User: How can a small helical binder grip a surface where long, positively charged side chains surround a greasy patch? The target is a type II toxin-antitoxin system MqsR family toxin from Coriobacteriales.

Target sequence: MGRERRRPTYSLATAKALAASGEISMNRRIRTFVKNRTDWVNASDFIRKLFEAADEAHFSKSMDLDIIPGTWADVYKIPFDGETWYVKFFIEGDAVRLNVLSANWDGYIH

Starting minibinder: EEAFLDALADYLARNPEEIEEEVEKLDLTDDQREGIYYFLNKLEMYYDSGGSPEARRKAARAFLDFLERIRQ

Predicted structure:
Amino acid sequence: MGRERRRPTYSLATAKALAASGEISMNRRIRTFVKNRTDWVNASDFIRKLFEAADEAHFSKSMDLDIIPGTWADVYKIPFDGETWYVKFFIEGDAVRLNVLSANWDGYIH
Amino acid sequence: EEAFLDALADYLARNPEEIEEEVEKLDLTDDQREGIYYFLNKLEMYYDSGGSPEARRKAARAFLDFLERIRQ
Repeated sequence: MGRERRRPTYSLATAKALAASGEISMNRRIRTFVKNRTDWVNASDFIRKLFEAADEAHFSKSMDLDIIPGTWADVYKIPFDGETWYVKFFIEGDAVRLNVLSANWDGYIH
Repeated sequence: EEAFLDALADYLARNPEEIEEEVEKLDLTDDQREGIYYFLNKLEMYYDSGGSPEARRKAARAFLDFLERIRQ
């Protein structure tokens, strides 16, 4: 049972800095999607560049996650590399790691 | 039980591609799949980092607890 709200939980600037420094955690589903659906060879490079392209205007929502009780995630819809990307993430700890939960084309049905 | 959690943690860490294929076949929401993949990645990280057997069991327990929450 997830709640949503219309304001970011995390600083986008912090998320961009973590991505740029390589402090990125992403699951196999994301790596597979990038490998199979884009020309990008390295998924971490893809995520770094995706977050470089992110802007505050791309913010969609923040949502309550059941996967880690009490954790909120931010959703952005980012125009990048010819597509609009649905990206969901949270920042682990005190700005320690960018956890990317989802990254796929907006509206993609798995 | 510790023996069950040990076996589960080991199985999940050693079979990521097979588990991914099975998860994609299940009738789950995208958020539910996302949660499963999050916990599988966490477990993989614990094994790669040489985490203790207790840490691995804790990660496996967290995964089972999540599965129970989405089963409701």

Reply: It has to cover the patch without leaving buried charges unpaired. Binder helix 2 lies across the target's hydrophobic I67, F90 and L101, while acidic binder residues meet the target's R28, R29 and K88. All structures and changes in binding here are computed by a model that judges predicted interfaces, and none is measured. Each candidate is compared with the reference, the best design up to that point.

User: Binder E34, in helix 2, forms a salt bridge with target K88, hydrogen-bonds to S102 and rests against L101. What does E34R do?

Reply: The candidate is far less likely to bind, by the model, and is dropped. No reliable bound arrangement emerges. Arginine probably replaces the attraction to target K88 with repulsion.

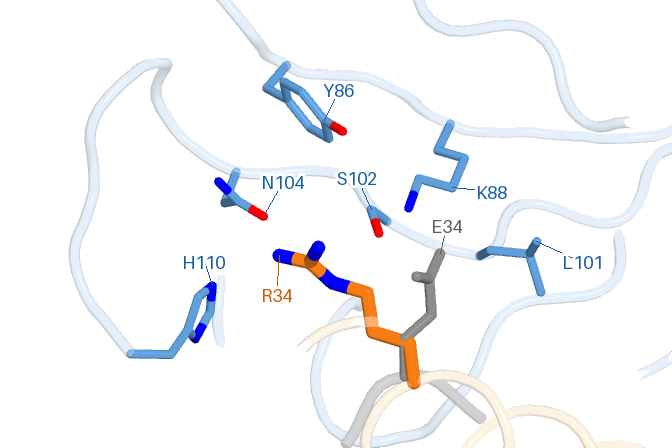
E34R near target K88, L101 and S102, with the old side chain gray, the new one orange and target residues blue. These views use one predicted model apiece and draw its polar contacts as dashes; a bond that most other predictions lack is treated as absent in the text.

User: Binder P16, in helix 1, presses against target R28. What about P16A?

Reply: It is predicted to bind much more tightly and becomes the reference. Alanine only grazes target R28, but binder E17 now lies against that arginine, and binder R33 no longer crowds the like-charged target R29. A small, helix-friendly residue may let its neighbours settle into better positions.

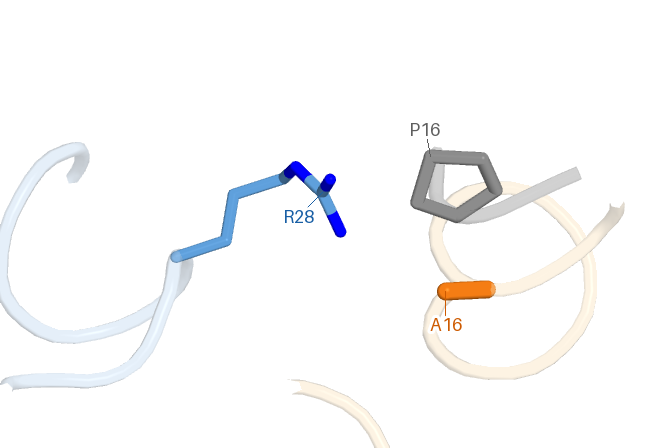
P16A beside target R28.

User: In binder helix 2, D30 brushes target H110, G35 brushes target I67, and F39 leans on I67. What if D30L, G35L and F39L come together?

Reply: The modelled interaction gets much weaker, so the reference stays. Binder L35 now meets target I67, but L39 hardly reaches it and Y38 loses it, while L30 still only brushes H110. Bulk in place of glycine may displace the aromatic rings, though no mutation is isolated here.

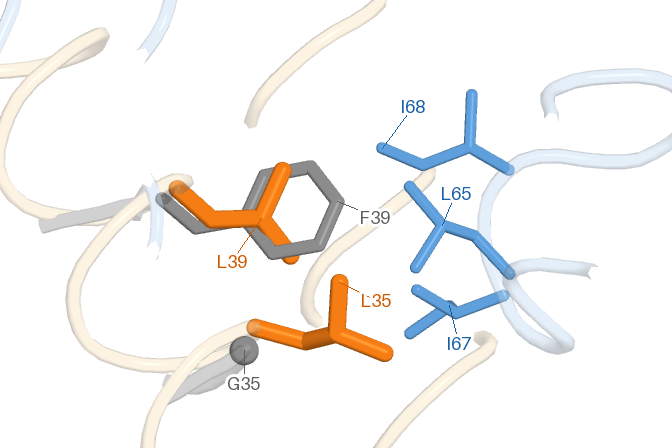
G35L and F39L near target L65, I67 and I68.

User: Binder D31, in helix 2, pairs with target K88. How does D31E fare?

Reply: Predicted affinity is about the same, and aspartate stays. The longer glutamate only skims target M63 and K88, suggesting that this salt bridge is dispensable.

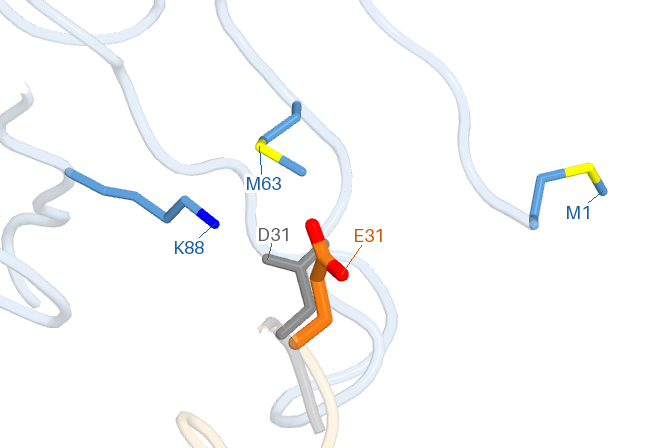
D31E near target M63 and K88.

User: And F39L alone, replacing the binder ring that rests on target I67?

Reply: The modelled interaction is essentially unchanged, so it is not adopted. Leucine still covers target I67, apparently well enough. Binder E34 shifts its packing from target K88 and L101 toward S102. This points to D30L, G35L or the combination as the trouble in the earlier triple mutation.

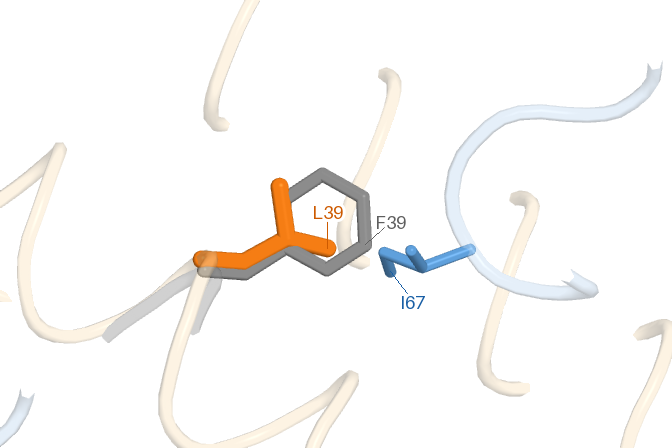
F39L beside target I67.

User: Next door, binder Y38 spans target I67, F90 and L101. What happens with Y38L?

Reply: This is a far poorer predicted binder and is set aside. Leucine reaches target F90 and L101 but misses I67, and binder E34 and N41 lose some packing. The broad ring seems necessary to span the whole patch.

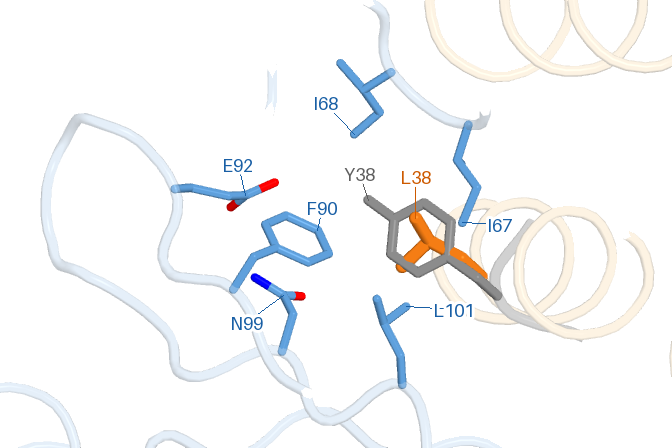
Y38L among target I67, F90 and L101.

User: Binder E34 pairs with target K88, G35 grazes I67, and N41 hydrogen-bonds to target S25 and the M26 backbone while touching N27. What about E34Q, G35A and N41Y?

Reply: Together they are expected to reduce affinity sharply, and none is kept. The model finds no dependable placement for the binder. Losing the charge at 34 would fit the E34R result, but crowding at 35 or lost hydrogen bonds at 41 could also be responsible.

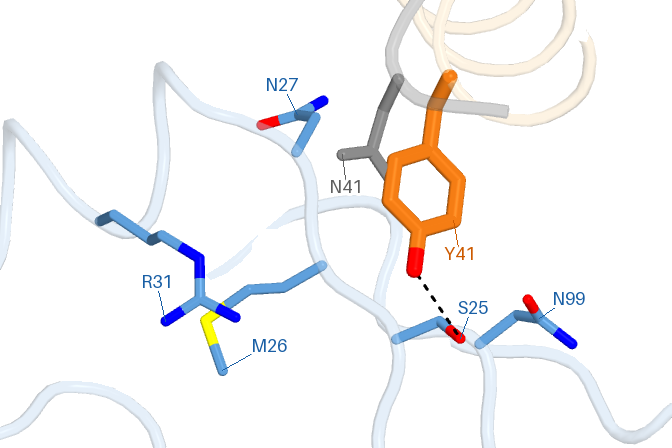
N41Y near target S25, M26 and N27.

User: In binder helix 1, E2 has no lasting target contact, while E20 lies along target R28 and pairs with its charge. What do E2D and E20A do alongside F39L, at the target's I67?

Reply: The candidate is predicted to bind much more weakly, leaving the reference in place. Binder D2 stays away, A20 touches target R28 without a salt bridge, E17 loses R28, and L39 drifts off I67. Since F39L alone is neutral, E20A is the likeliest cause, though it is not tested separately.

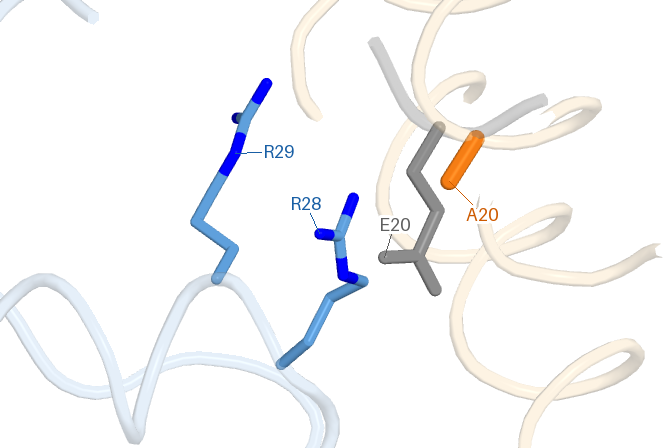
E20A near target R28 and R29.

User: Binder A16 grazes target R28, E24 forms a salt bridge with R29, and Y37 lies against N27 and R29. How about A16L, E24K and Y37F?

Reply: The modelled interaction weakens greatly, and all three are discarded. Binder F37 keeps the tyrosine's contacts and L16 still grazes target R28, but K24 leaves R29, and binder E17 and F39 lose their packing. Charge reversal facing an arginine is a plausible cause, as is bulk at 16.

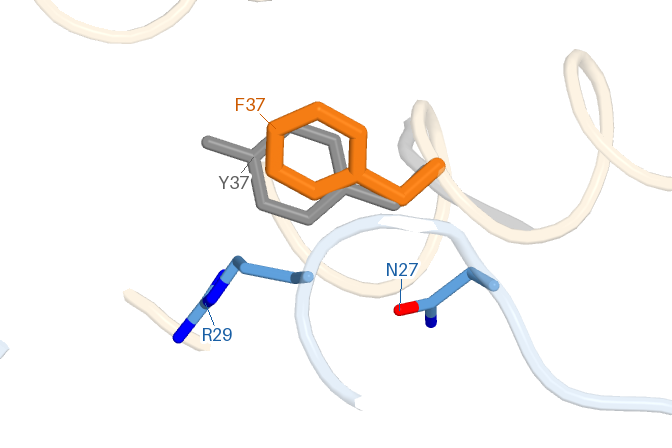
Y37F beside target N27 and R29.

User: Binder E24, in helix 1, both touches and pairs with target R29. What does E24D give?

Reply: It is about as likely to bind, by the model, so glutamate remains. Aspartate gives up the packing but keeps the salt bridge, suggesting that charge matters more than length here.

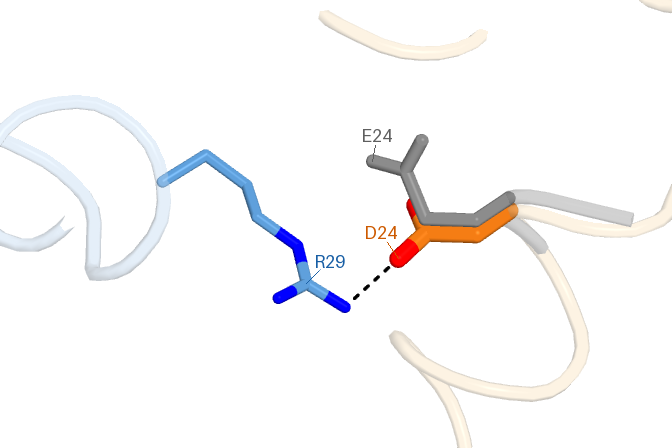
E24D beside target R29.

User: What about A16V, where the binder's alanine just brushes target R28?

Reply: Predicted binding is much weaker, and alanine stays. Valine also just brushes target R28, but binder E17 loses its contact with that arginine and E20 loses its salt bridge. Branching close to the backbone suits helices poorly and may shift these neighbours.

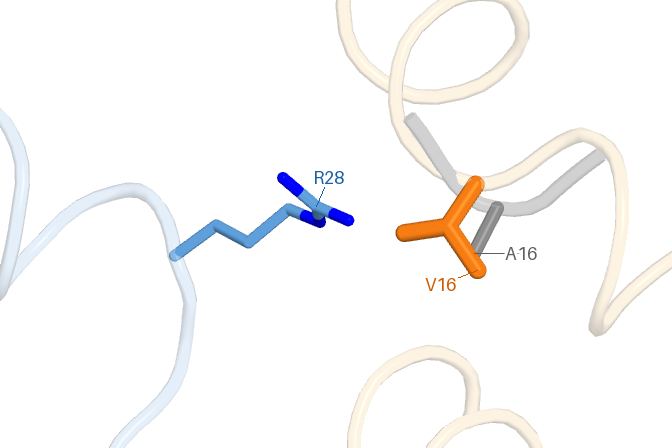
A16V beside target R28.

User: Binder F66, in helix 3, sits against the target loop at D66 and I67. What does F66Y do?

Reply: It is a better predicted binder and takes over as the reference. Tyrosine touches the same residues, and binder R33 moves near target R29 again. A hydroxyl may suit this partly polar edge, but the contacts do not explain the gain.

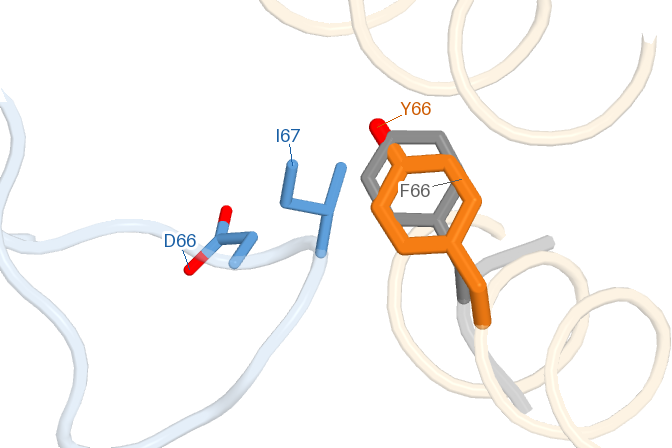
F66Y beside target D66 and I67.

User: Binder E20 and E44 both form salt bridges with target R28, and D31 forms one with K88. What happens with E20Q, D31E and E44Q?

Reply: This candidate is much less likely to bind, by the model, and is not kept. Binder Q20 still touches target R28, Q44 lets go, and E31 hydrogen-bonds to the target D66 backbone, close to that residue's negative charge. New salt bridges from binder D30 to target R29 and binder K42 to target E92 do not compensate. D31E alone is neutral, so stripping both acids from R28 is the likelier cause.

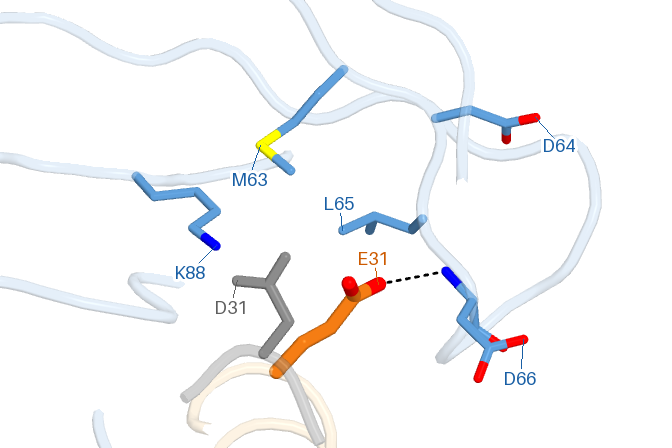
D31E near target M63, D66 and K88.

User: Binder M45, in helix 2, makes no persistent contact with the target. What about M45E?

Reply: The modelled interaction gets stronger, making this the reference. Glutamate hydrogen-bonds to target S25 and pairs with R97. Binder K42 now hydrogen-bonds to target N99, although it also nears the like-charged R97, and binder D30 pairs with target R29. The acid probably helps by engaging polar groups that methionine leaves unused.

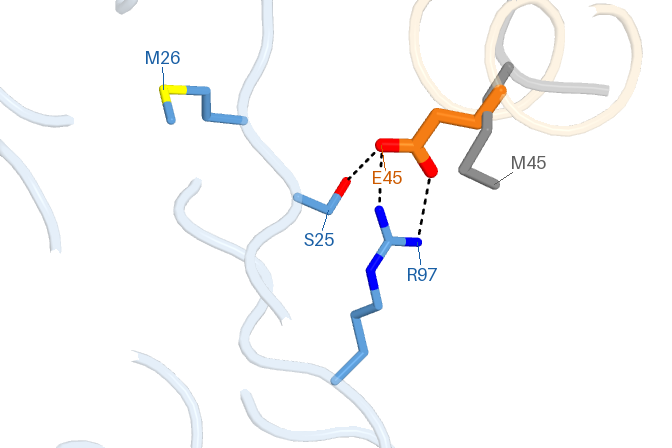
M45E near target S25, M26 and R97.

User: Binder R33 skims target R29, while D48 in helix 2 and A55 in helix 3 have no stable target contact. How do R33K, D48K and A55I fare?

Reply: The set is expected to enhance affinity, and all three enter the reference. Binder K33 still only skims target R29, and K48 and I55 stay off the interface. The contacts offer no explanation, and no single mutation can be credited.

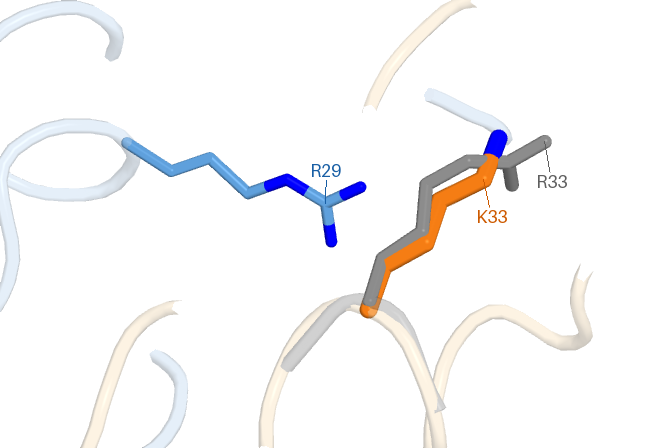
R33K near target R29.

User: Binder E17, in helix 1, rests against target R28. What does E17A do?

Reply: Predicted binding hardly moves, so E17 is retained. Alanine still touches target R28, though binder E20 loses its packing there. The charge at 17 appears unnecessary.

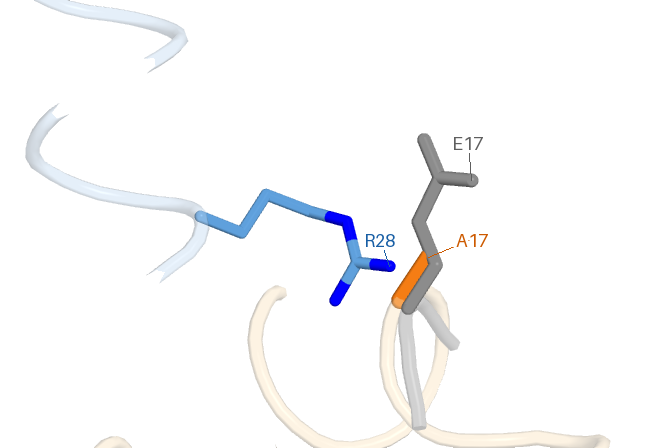
E17A beside target R28.

User: Binder A16 lightly touches target R28. What does A16P do in this reference?

Reply: It is predicted to bind far more weakly, so alanine is kept. Proline presses on target R28 again and binder E17 gains a salt bridge there, but binder E20 loses its bridge to R28 and D30 its bridge to R29. As with valine, a residue less suited to a helix seems to unsettle the neighbouring acids.

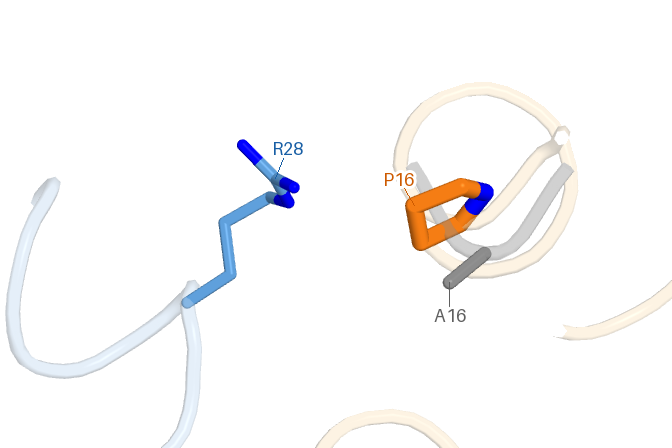
A16P beside target R28.

User: Which design comes out best overall?

Reply: The one carrying P16A, R33K, M45E, D48K, A55I and F66Y. It is a far better predicted binder than the start, and the model is confident in its interface.

Final sequence: EEAFLDALADYLARNAEEIEEEVEKLDLTDDQKEGIYYFLNKLEEYYKSGGSPEIRRKAARAFLDYLERIRQ

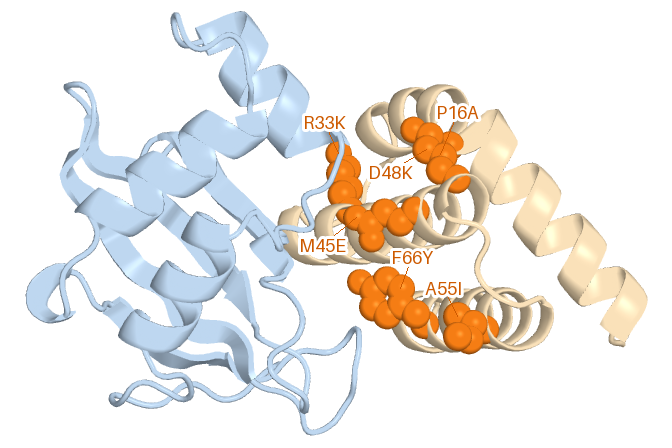
The final complex, with the target pale blue, the binder pale orange and side chains that differ from the start as orange spheres.

User: So what does this target want from a binder?

Reply: The predictions favor a hydrophobic centre ringed by acids. Binder Y38 supplies a broad ring across target I67, F90 and L101, position 39 accepts phenylalanine or leucine, and 66 prefers tyrosine to phenylalanine. Around them, binder E34 faces target K88, E45 faces R97 and S25, and either acid at 24 faces R29. Binder E20 and E44 hold target R28, and N41 hydrogen-bonds to S25 and M26, though their importance is inferred only from combined mutations. Positions 17 and 31 tolerate the changes tried.

The predictions also favor alanine at binder position 16 over proline or valine, and argue against arginine at 34 or leucine at 38. With less certainty, they warn against enlarging G35 and against neutralizing or reversing the acids that face the target's arginines.